Scientist: How does this minibinder sit on its target, a Streptomyces DSBA oxidoreductase?

The target sequence is MSDPSPVRAADTAVLDVWCELQCPDCRSALDDLRALRARYGDRLEVRLRHFPLEKHKHAFAAAQAAEEALEQGRGWAYVEAVLERVEELDRRGEAFLVEVARELGLDAEEFDTALIDGRHILIVDADQAEGKAIGVTGTPTYVVGGERLDGGKSQEGLRERIEEILDRLPRAGQRD

The starting binder, 69 residues long, is MAARLTPKQQKVYDIFMDEMREEAREYLKEYRARKGKKGKKGHKKYRKKLREEMREYNFQFLQWLRENF

This is the structural model for those sequences.
């Protein structure tokens, strides 16, 4: 899942991040993701791919919540707000998810319905299955330039590696 | 379950989802009308169970669709 843009450059690089909102390591990744977006601007699209871990009892509901927030136009704002307060998600579960939606000015009653009716299950399950098919076993896991990078145990050096990969990708309209 | 649905499968799944949404809406209407009559714990446990059952039912329906359509 990523915030849609009405226009994307044809040579925009994609960084896929398999992630889930109850994961403290995904919270730790936020600073690196912000730095990457700032450095590369419109040359980089960061896409969140859902990978709810079985051990985190609220992760699947949080993935559905993120999709509903995206549908209501505040996907990344929602993801960041929940991850910054991951301990509250642990403690409060779905009540916290609905509260964050209300704080962001989303339609909280529709949001609450979406957590139950399963409208986003297909999207979440598809992301998880795709992640498993390419070897994702933990979160966060990054895919960029055809390389898979495991961030689930340590974030050390990962941003620099991602930058190395991005800097080597060809740019459309240039041959150097 | 990762495979995209065919157009025929998607039409059937959309009908299924209309039913699931209506059931959730009716649950929440009754839930809000009865708020505070059940203890906080009993209410939270029931909601969790319902959500898990609806997810499992959705998963089984998708599997059936892929195997039979």

Colleague: Every structure and outcome here is a computed prediction, with nothing measured experimentally. The binder lays two helices across the target. From the first, Tyr13 rests on target Leu122, Met17 on target Gly118 and Arg119, Arg21 and Ala24 on target Asp117, and Leu28 on target Thr113 and Ile116.

From the second, Arg47, Leu50 and Met54 gather around target Ile116, while Arg55 and Asn58 meet target Ile121. Arg47 forms salt bridges with target Glu94 and Asp112, and Arg51 shares that glutamate. This design is our first reference, the best so far, on which each step builds.

Scientist: Gain, loss or no change from L5Q/R66Y?

Colleague: Essentially no predicted change, so the reference stays. In the binder's opening loop, Leu5 lies against target Leu122, which the polar glutamine only grazes. Arg66 brushes the same leucine, and Tyr66 finds no lasting partner. Loosening these contacts seems tolerable.

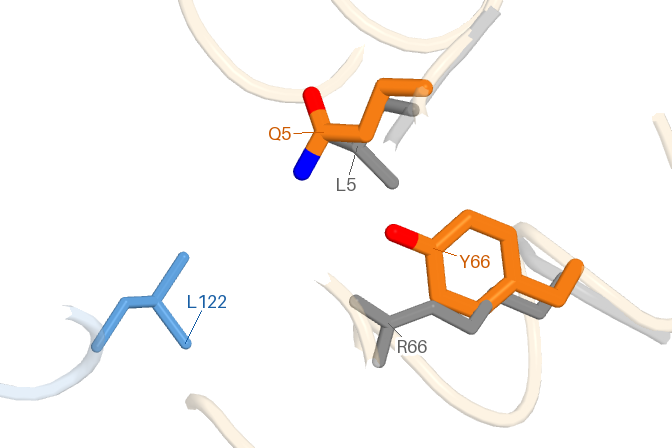
L5Q/R66Y near target Leu122, with the old binder overlaid on the new pose, old side chains in gray, new ones in orange and target residues in blue. The close-ups each come from a single predicted structure, whose polar contacts are dashed; the text counts only contacts that most of the models share.

Scientist: Up, down or flat: how does R25K/K44E affect binding?

Colleague: Up, by prediction, and both mutations enter the reference. Neither old residue has a steady contact. Now Lys25 in the first helix leans on target Thr113, and Glu44 in the second skims target His58, Arg92, Gly93 and Glu94.

Elsewhere, Arg21 trades packing against target Asp117 for a salt bridge with target Glu110. Arg55 gains a bridge to target Asp125, while Arg51 loses its packing against target Glu94 but keeps the bridge. Better charge pairing may explain the gain, though neither mutation can be credited alone.

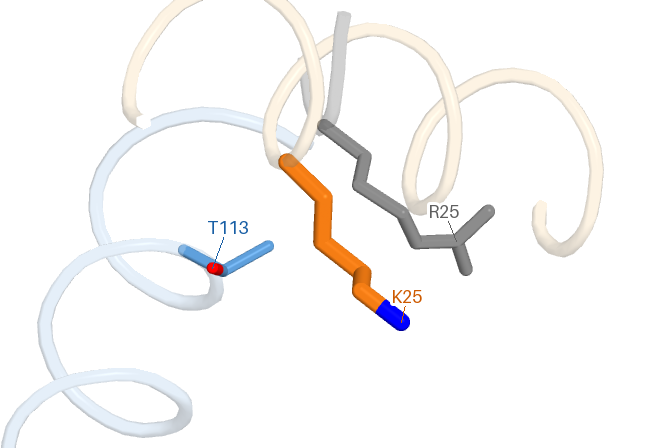
R25K beside target Thr113.

Scientist: Does binding survive Y27H/N58Q intact?

Colleague: Yes, it is predicted to hold about level, and the reference stands. His27 gives up Tyr27's contact with target Ile116. Where Asn58 meets target Ile121, the longer Gln58 reaches target Gly118 and hydrogen-bonds to its backbone. Arg55 also loses its bridge to target Asp125, so gains and losses may cancel.

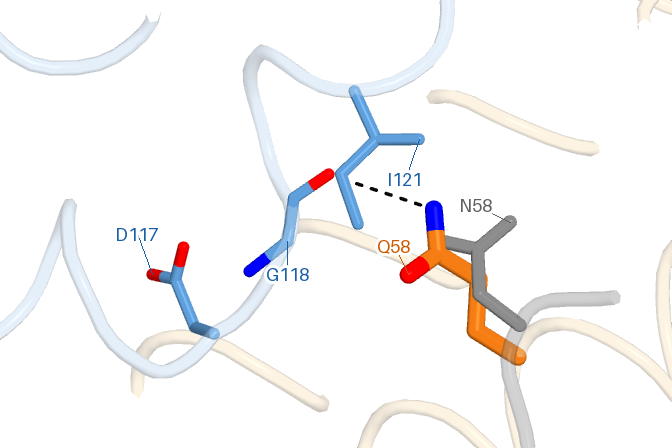
N58Q with target Asp117, Gly118 and Ile121.

Scientist: Would L5V/E44Q disrupt binding?

Colleague: Yes, severe disruption is predicted, and we keep neither. Leu5 only brushes target Leu122, and Glu44 only skims the patch around target Arg92. The variant cannot be placed reliably on the target, and such light contacts don't explain so large a loss.

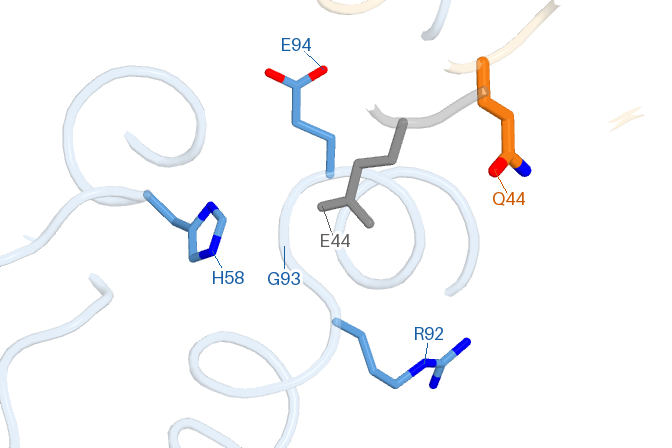
E44Q with target His58, Arg92, Gly93 and Glu94.

Scientist: Should M17E/A24L be considered a downgrade from the reference?

Colleague: Yes, a large predicted downgrade, with no dependable pose. In the reference's first helix, Met17 covers target Gly118 and Arg119, and Ala24 fits against target Ile116 and Asp117. Glutamate may be unwelcome near that aspartate, and leucine may be too bulky for the alanine's space. Either could be responsible.

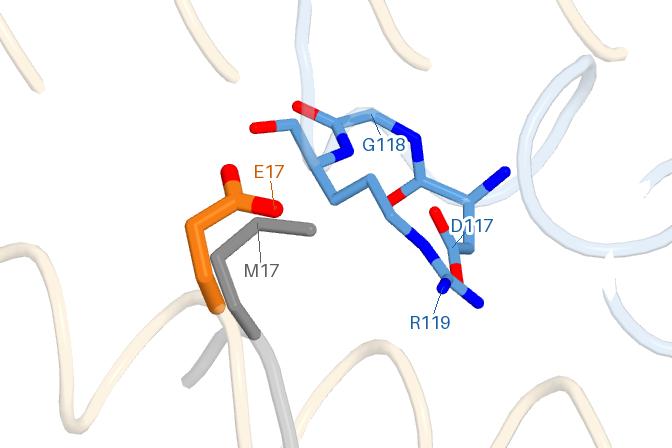
M17E with target Asp117, Gly118 and Arg119.

Scientist: Might L50K/R51L be expected to bind more poorly?

Colleague: No, similar binding is expected, and the reference is unchanged. In the second helix, Lys50 retains little of Leu50's packing against target Ile116. Leu51 takes up that isoleucine, at the cost of Arg51's salt bridge to target Glu94. Met17 and Met20 gain contact with target Asp117, while Leu28 leaves target Ile116. The hydrophobic cover seems to be redistributed.

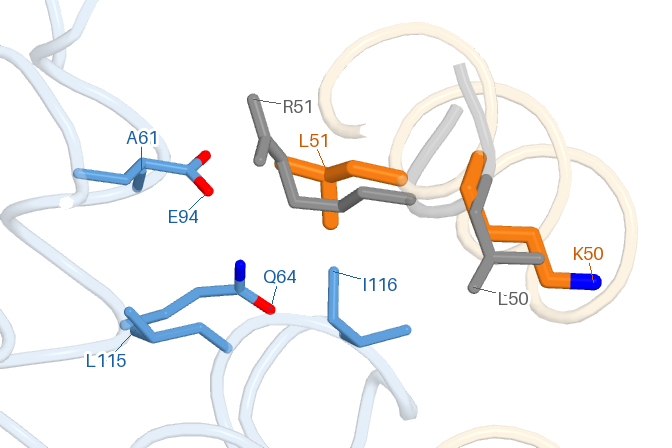
L50K/R51L amid target Ala61, Gln64, Glu94, Leu115 and Ile116.

Scientist: Is R47S/R51A a gain, a loss or no change?

Colleague: A predicted loss. Ser47 keeps neither Arg47's bridges to target Glu94 and Asp112 nor its contact with target Ile116. Ala51 gives up the bridge to target Glu94 and hardly reaches the isoleucine. Since the previous step tolerates losing Arg51, Arg47 looks the more important partner for this acidic patch.

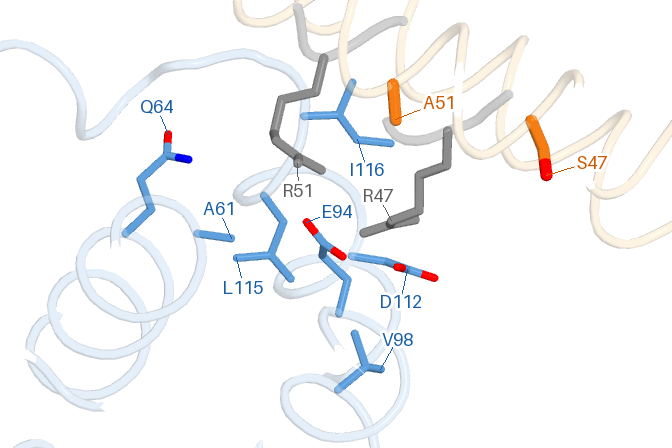
R47S/R51A with target residues including Glu94, Asp112 and Ile116.

Scientist: Does R47Y/L62I send binding up, down or leave it flat?

Colleague: Down, as modelled. Tyr47 makes no stable contact, so the arginine's bridges and packing disappear. Further along the second helix, Ile62 keeps Leu62's contact with target Leu122 and adds target Ile121, while Met17 picks up target Asp117. The extra packing apparently cannot make up for the lost charge pairing.

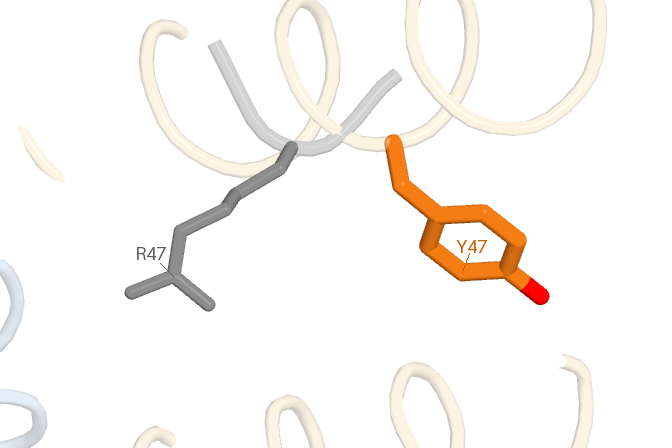
R47Y, with the old binder overlaid on the new pose and no target residue near enough to draw.

Scientist: Does binding come through L5F/F59Y intact?

Colleague: Yes, and it is predicted to improve, making this the reference. Phe5 settles against target Leu122, which Leu5 only grazes. Phe59 has no steady contact, whereas Tyr59 lies against target Ile121 and Asp125 and hydrogen-bonds to the aspartate, as its added hydroxyl allows.

Met17 and Met20 also gain packing against target Asp117, and Arg51 against target Glu94. Both the larger hydrophobic surface and the hydrogen bond plausibly help, but this step doesn't separate them.

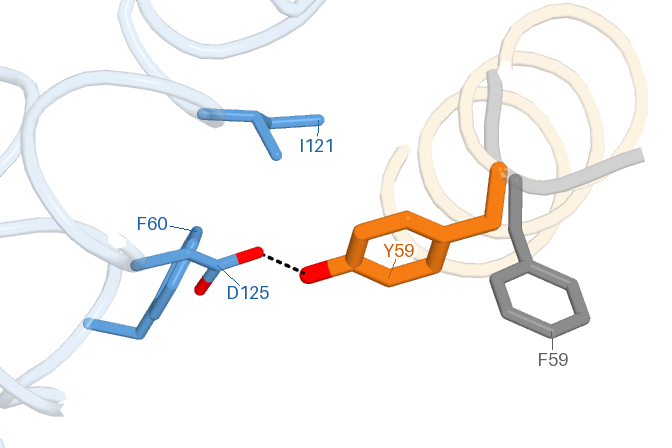
F59Y with target Phe60, Ile121 and Asp125.

Scientist: Would Q10R/R47Y disrupt binding to the target?

Colleague: Yes, badly, according to the prediction. Binder position 10 has no lasting contact with either side chain. Tyr47 rests on target Glu94 and Ile116, but a neutral ring cannot replace the salt bridges to target Glu94 and Asp112. Met17 also loses target Asp117, and Lys25 loses target Thr113, which may deepen the loss.

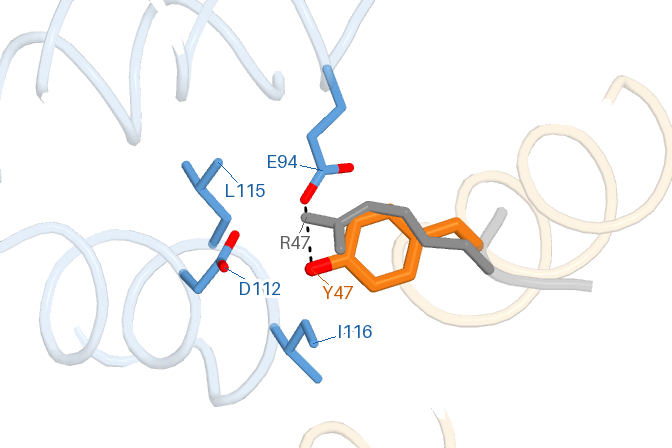
R47Y with target Glu94, Asp112, Leu115 and Ile116.

Scientist: Would you call R47Y/R66N a downgrade?

Colleague: Yes, a predicted downgrade. Tyr47 touches target Ile116, again without the salt bridges. Neither Arg66 nor Asn66 engages the target steadily, which points to the missing Arg47 as the likelier cause.

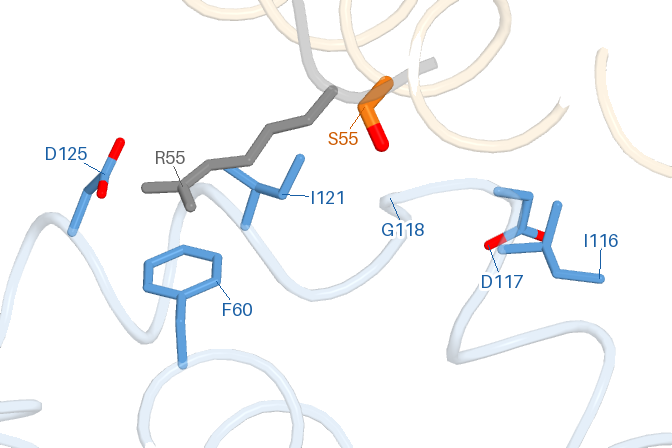
R55S, from the A24K/R55S step, with target Phe60, Ile116, Asp117, Gly118, Ile121 and Asp125.

Scientist: Just before R47Y/R66N, and against the same reference, comes A24K/R55S. Might that be expected to bind more poorly?

Colleague: Yes, far poorer binding is expected, and no trustworthy pose emerges. Ala24 sits against target Ile116 and Asp117, where lysine may not fit despite its complementary charge. Serine is probably too short to replace Arg55's packing against target Phe60 and Ile121. Neither this pair nor R47Y/R66N is carried forward.

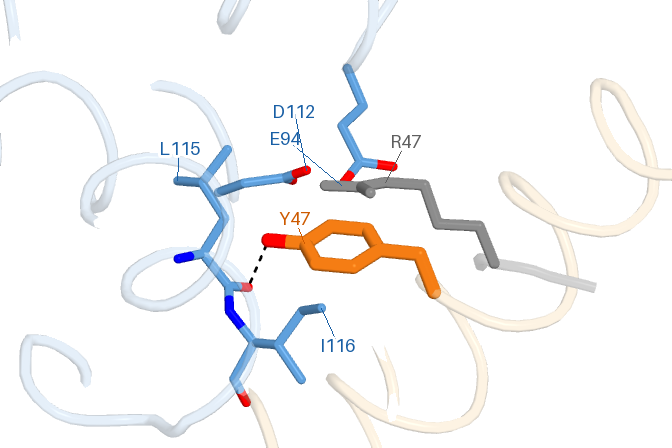
R47Y, from the R47Y/R66N step, with target Glu94, Asp112, Leu115 and Ile116.

Scientist: Gain, loss or no change from M17N/R55Y?

Colleague: A large predicted loss. Met17 spans target Asp117, Gly118 and Arg119, while Asn17 keeps only the arginine. Tyr55 retains target Phe60 and Ile121, adds target Ile116 and Gly118, and hydrogen-bonds to target Gln64 and the backbone of target Leu115.

But the binder shifts. Arg21 swaps target Glu110 for target Glu71, Ala24 leaves target Ile116, and Lys25 leaves target Thr113. Richer contacts at one position seem unable to offset a displaced first helix.

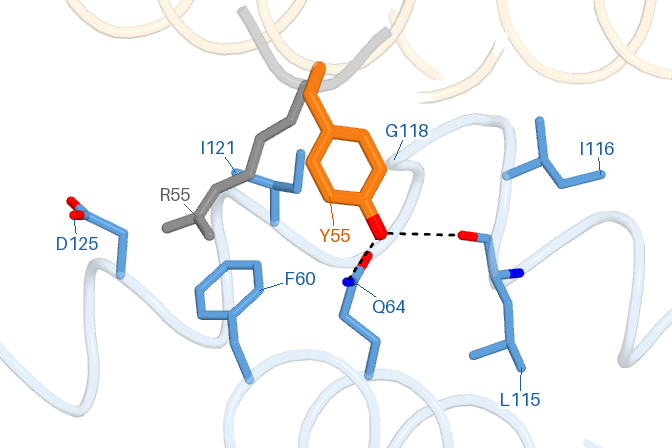
R55Y with target residues including Phe60, Gln64, Leu115 and Ile121.

Scientist: Up, down or flat for R55E/R66I?

Colleague: Flat, as computed, so the reference stays. Glu55 lies against target Phe60 and Ile121 just as Arg55 does, suggesting that the side chain's carbon stem matters more than its charge. Binder position 66 still has no steady partner, and Met20 loses target Asp117 at little apparent cost.

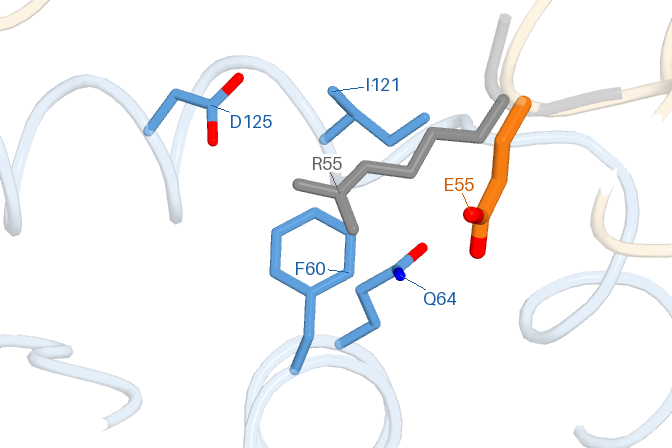
R55E with target Phe60, Gln64, Ile121 and Asp125.

Scientist: Does binding survive K25E/R32E intact?

Colleague: No, it is predicted to weaken sharply. Lys25's contact with target Thr113 gives way to a glutamate close to target Glu110. Glu32 loses Arg32's salt bridges to target Glu109 and Asp112. This part of the first helix faces an acidic surface, so repulsion and lost pairing are the likely causes.

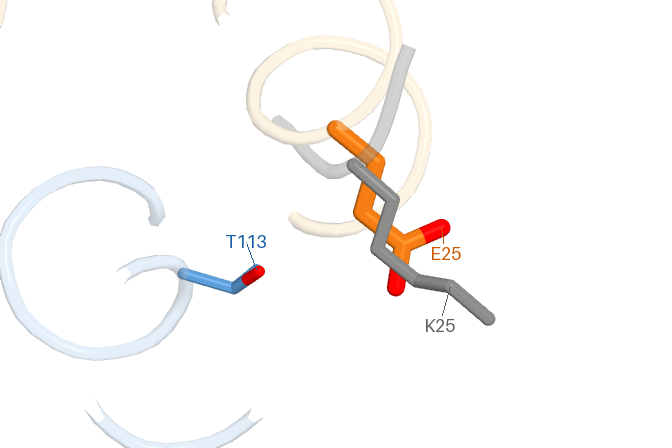
K25E beside target Thr113.

Scientist: Would Y13F/A24I disrupt binding?

Colleague: Yes, the modelled disruption is large. Phe13 loses Tyr13's contact with target Leu122. Ile24 keeps the alanine's partners and adds target Thr113, but its neighbors rearrange: Lys25 takes over target Glu110 from Arg21, and Met20 leaves target Asp117. Arg51 also stops packing against target Glu94. Crowding at binder position 24 would fit the leucine and lysine results, though each comes with another mutation.

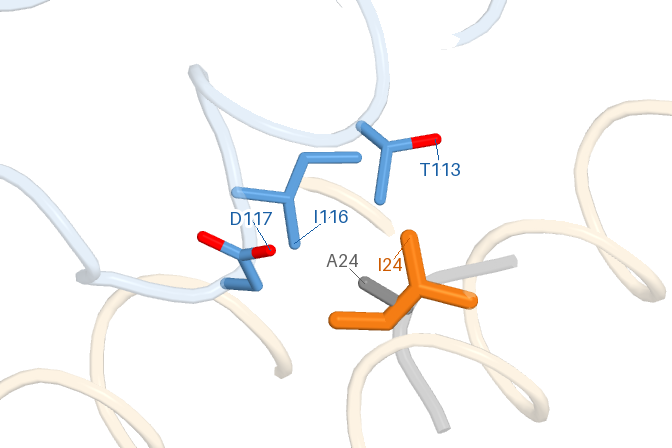
A24I with target Thr113, Ile116 and Asp117.

Scientist: Should E23L/N58F count as a downgrade?

Colleague: No, it is a predicted upgrade and becomes the reference. Asn58 touches target Ile121 and hydrogen-bonds to the backbone of target Asp117. Phe58 gives up that bond to cover target Ile121 and Leu122, a hydrophobic pair suited to an aromatic ring. Met17 loses target Asp117, and Tyr59 loses packing against target Asp125 while keeping its hydrogen bond. Neither Glu23 nor Leu23 has a steady contact, so Phe58 is the likelier contributor, although an indirect effect of the leucine remains possible.

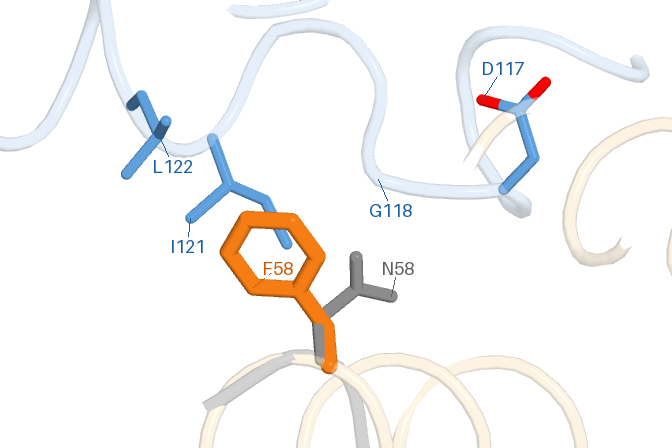
N58F with target Asp117, Gly118, Ile121 and Leu122.

Scientist: Which design is best overall?

Colleague: That last one, carrying L5F/E23L/R25K/K44E/N58F/F59Y. It is predicted to bind far better than the start, with a confidently modelled interface.

Its sequence is MAARFTPKQQKVYDIFMDEMRELAKEYLKEYRARKGKKGKKGHEKYRKKLREEMREYFYQFLQWLRENF

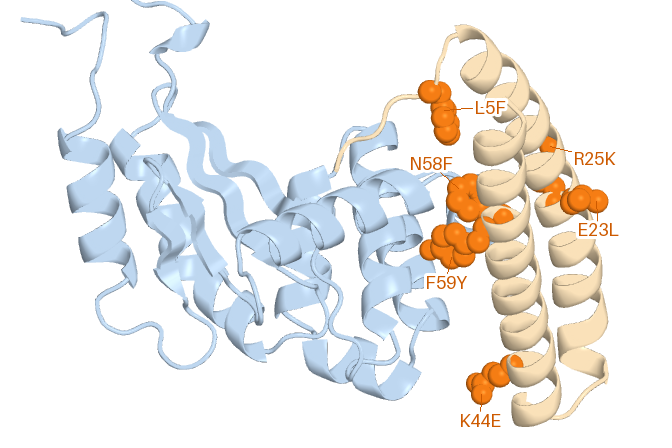
The whole final complex, with the target in pale blue, the binder in pale orange and side chains that differ from the start as orange spheres.

Scientist: What does this target want from a binder?

Colleague: The predictions favor positive side chains facing its acidic surface: Arg47 at target Glu94 and Asp112, Arg32 at target Asp112, Arg21 at target Glu110, and Lys25 nearby. They favor hydrophobic cover for target Ile116 from Leu28, Leu50 and Met54. Over target Ile121 and Leu122, they favor aromatic rings at binder positions 5, 13, 58 and 59, with Tyr59 hydrogen-bonding to target Asp125.

They also favor keeping a small Ala24 and a flexible, nonpolar Met17, while binder position 55 accepts a long side chain of either charge. Because the mutations come in pairs, these individual roles are inferences. The changes to avoid appear to be removing Arg47, enlarging Ala24, making Met17 polar, and placing acids at binder positions 25 and 32.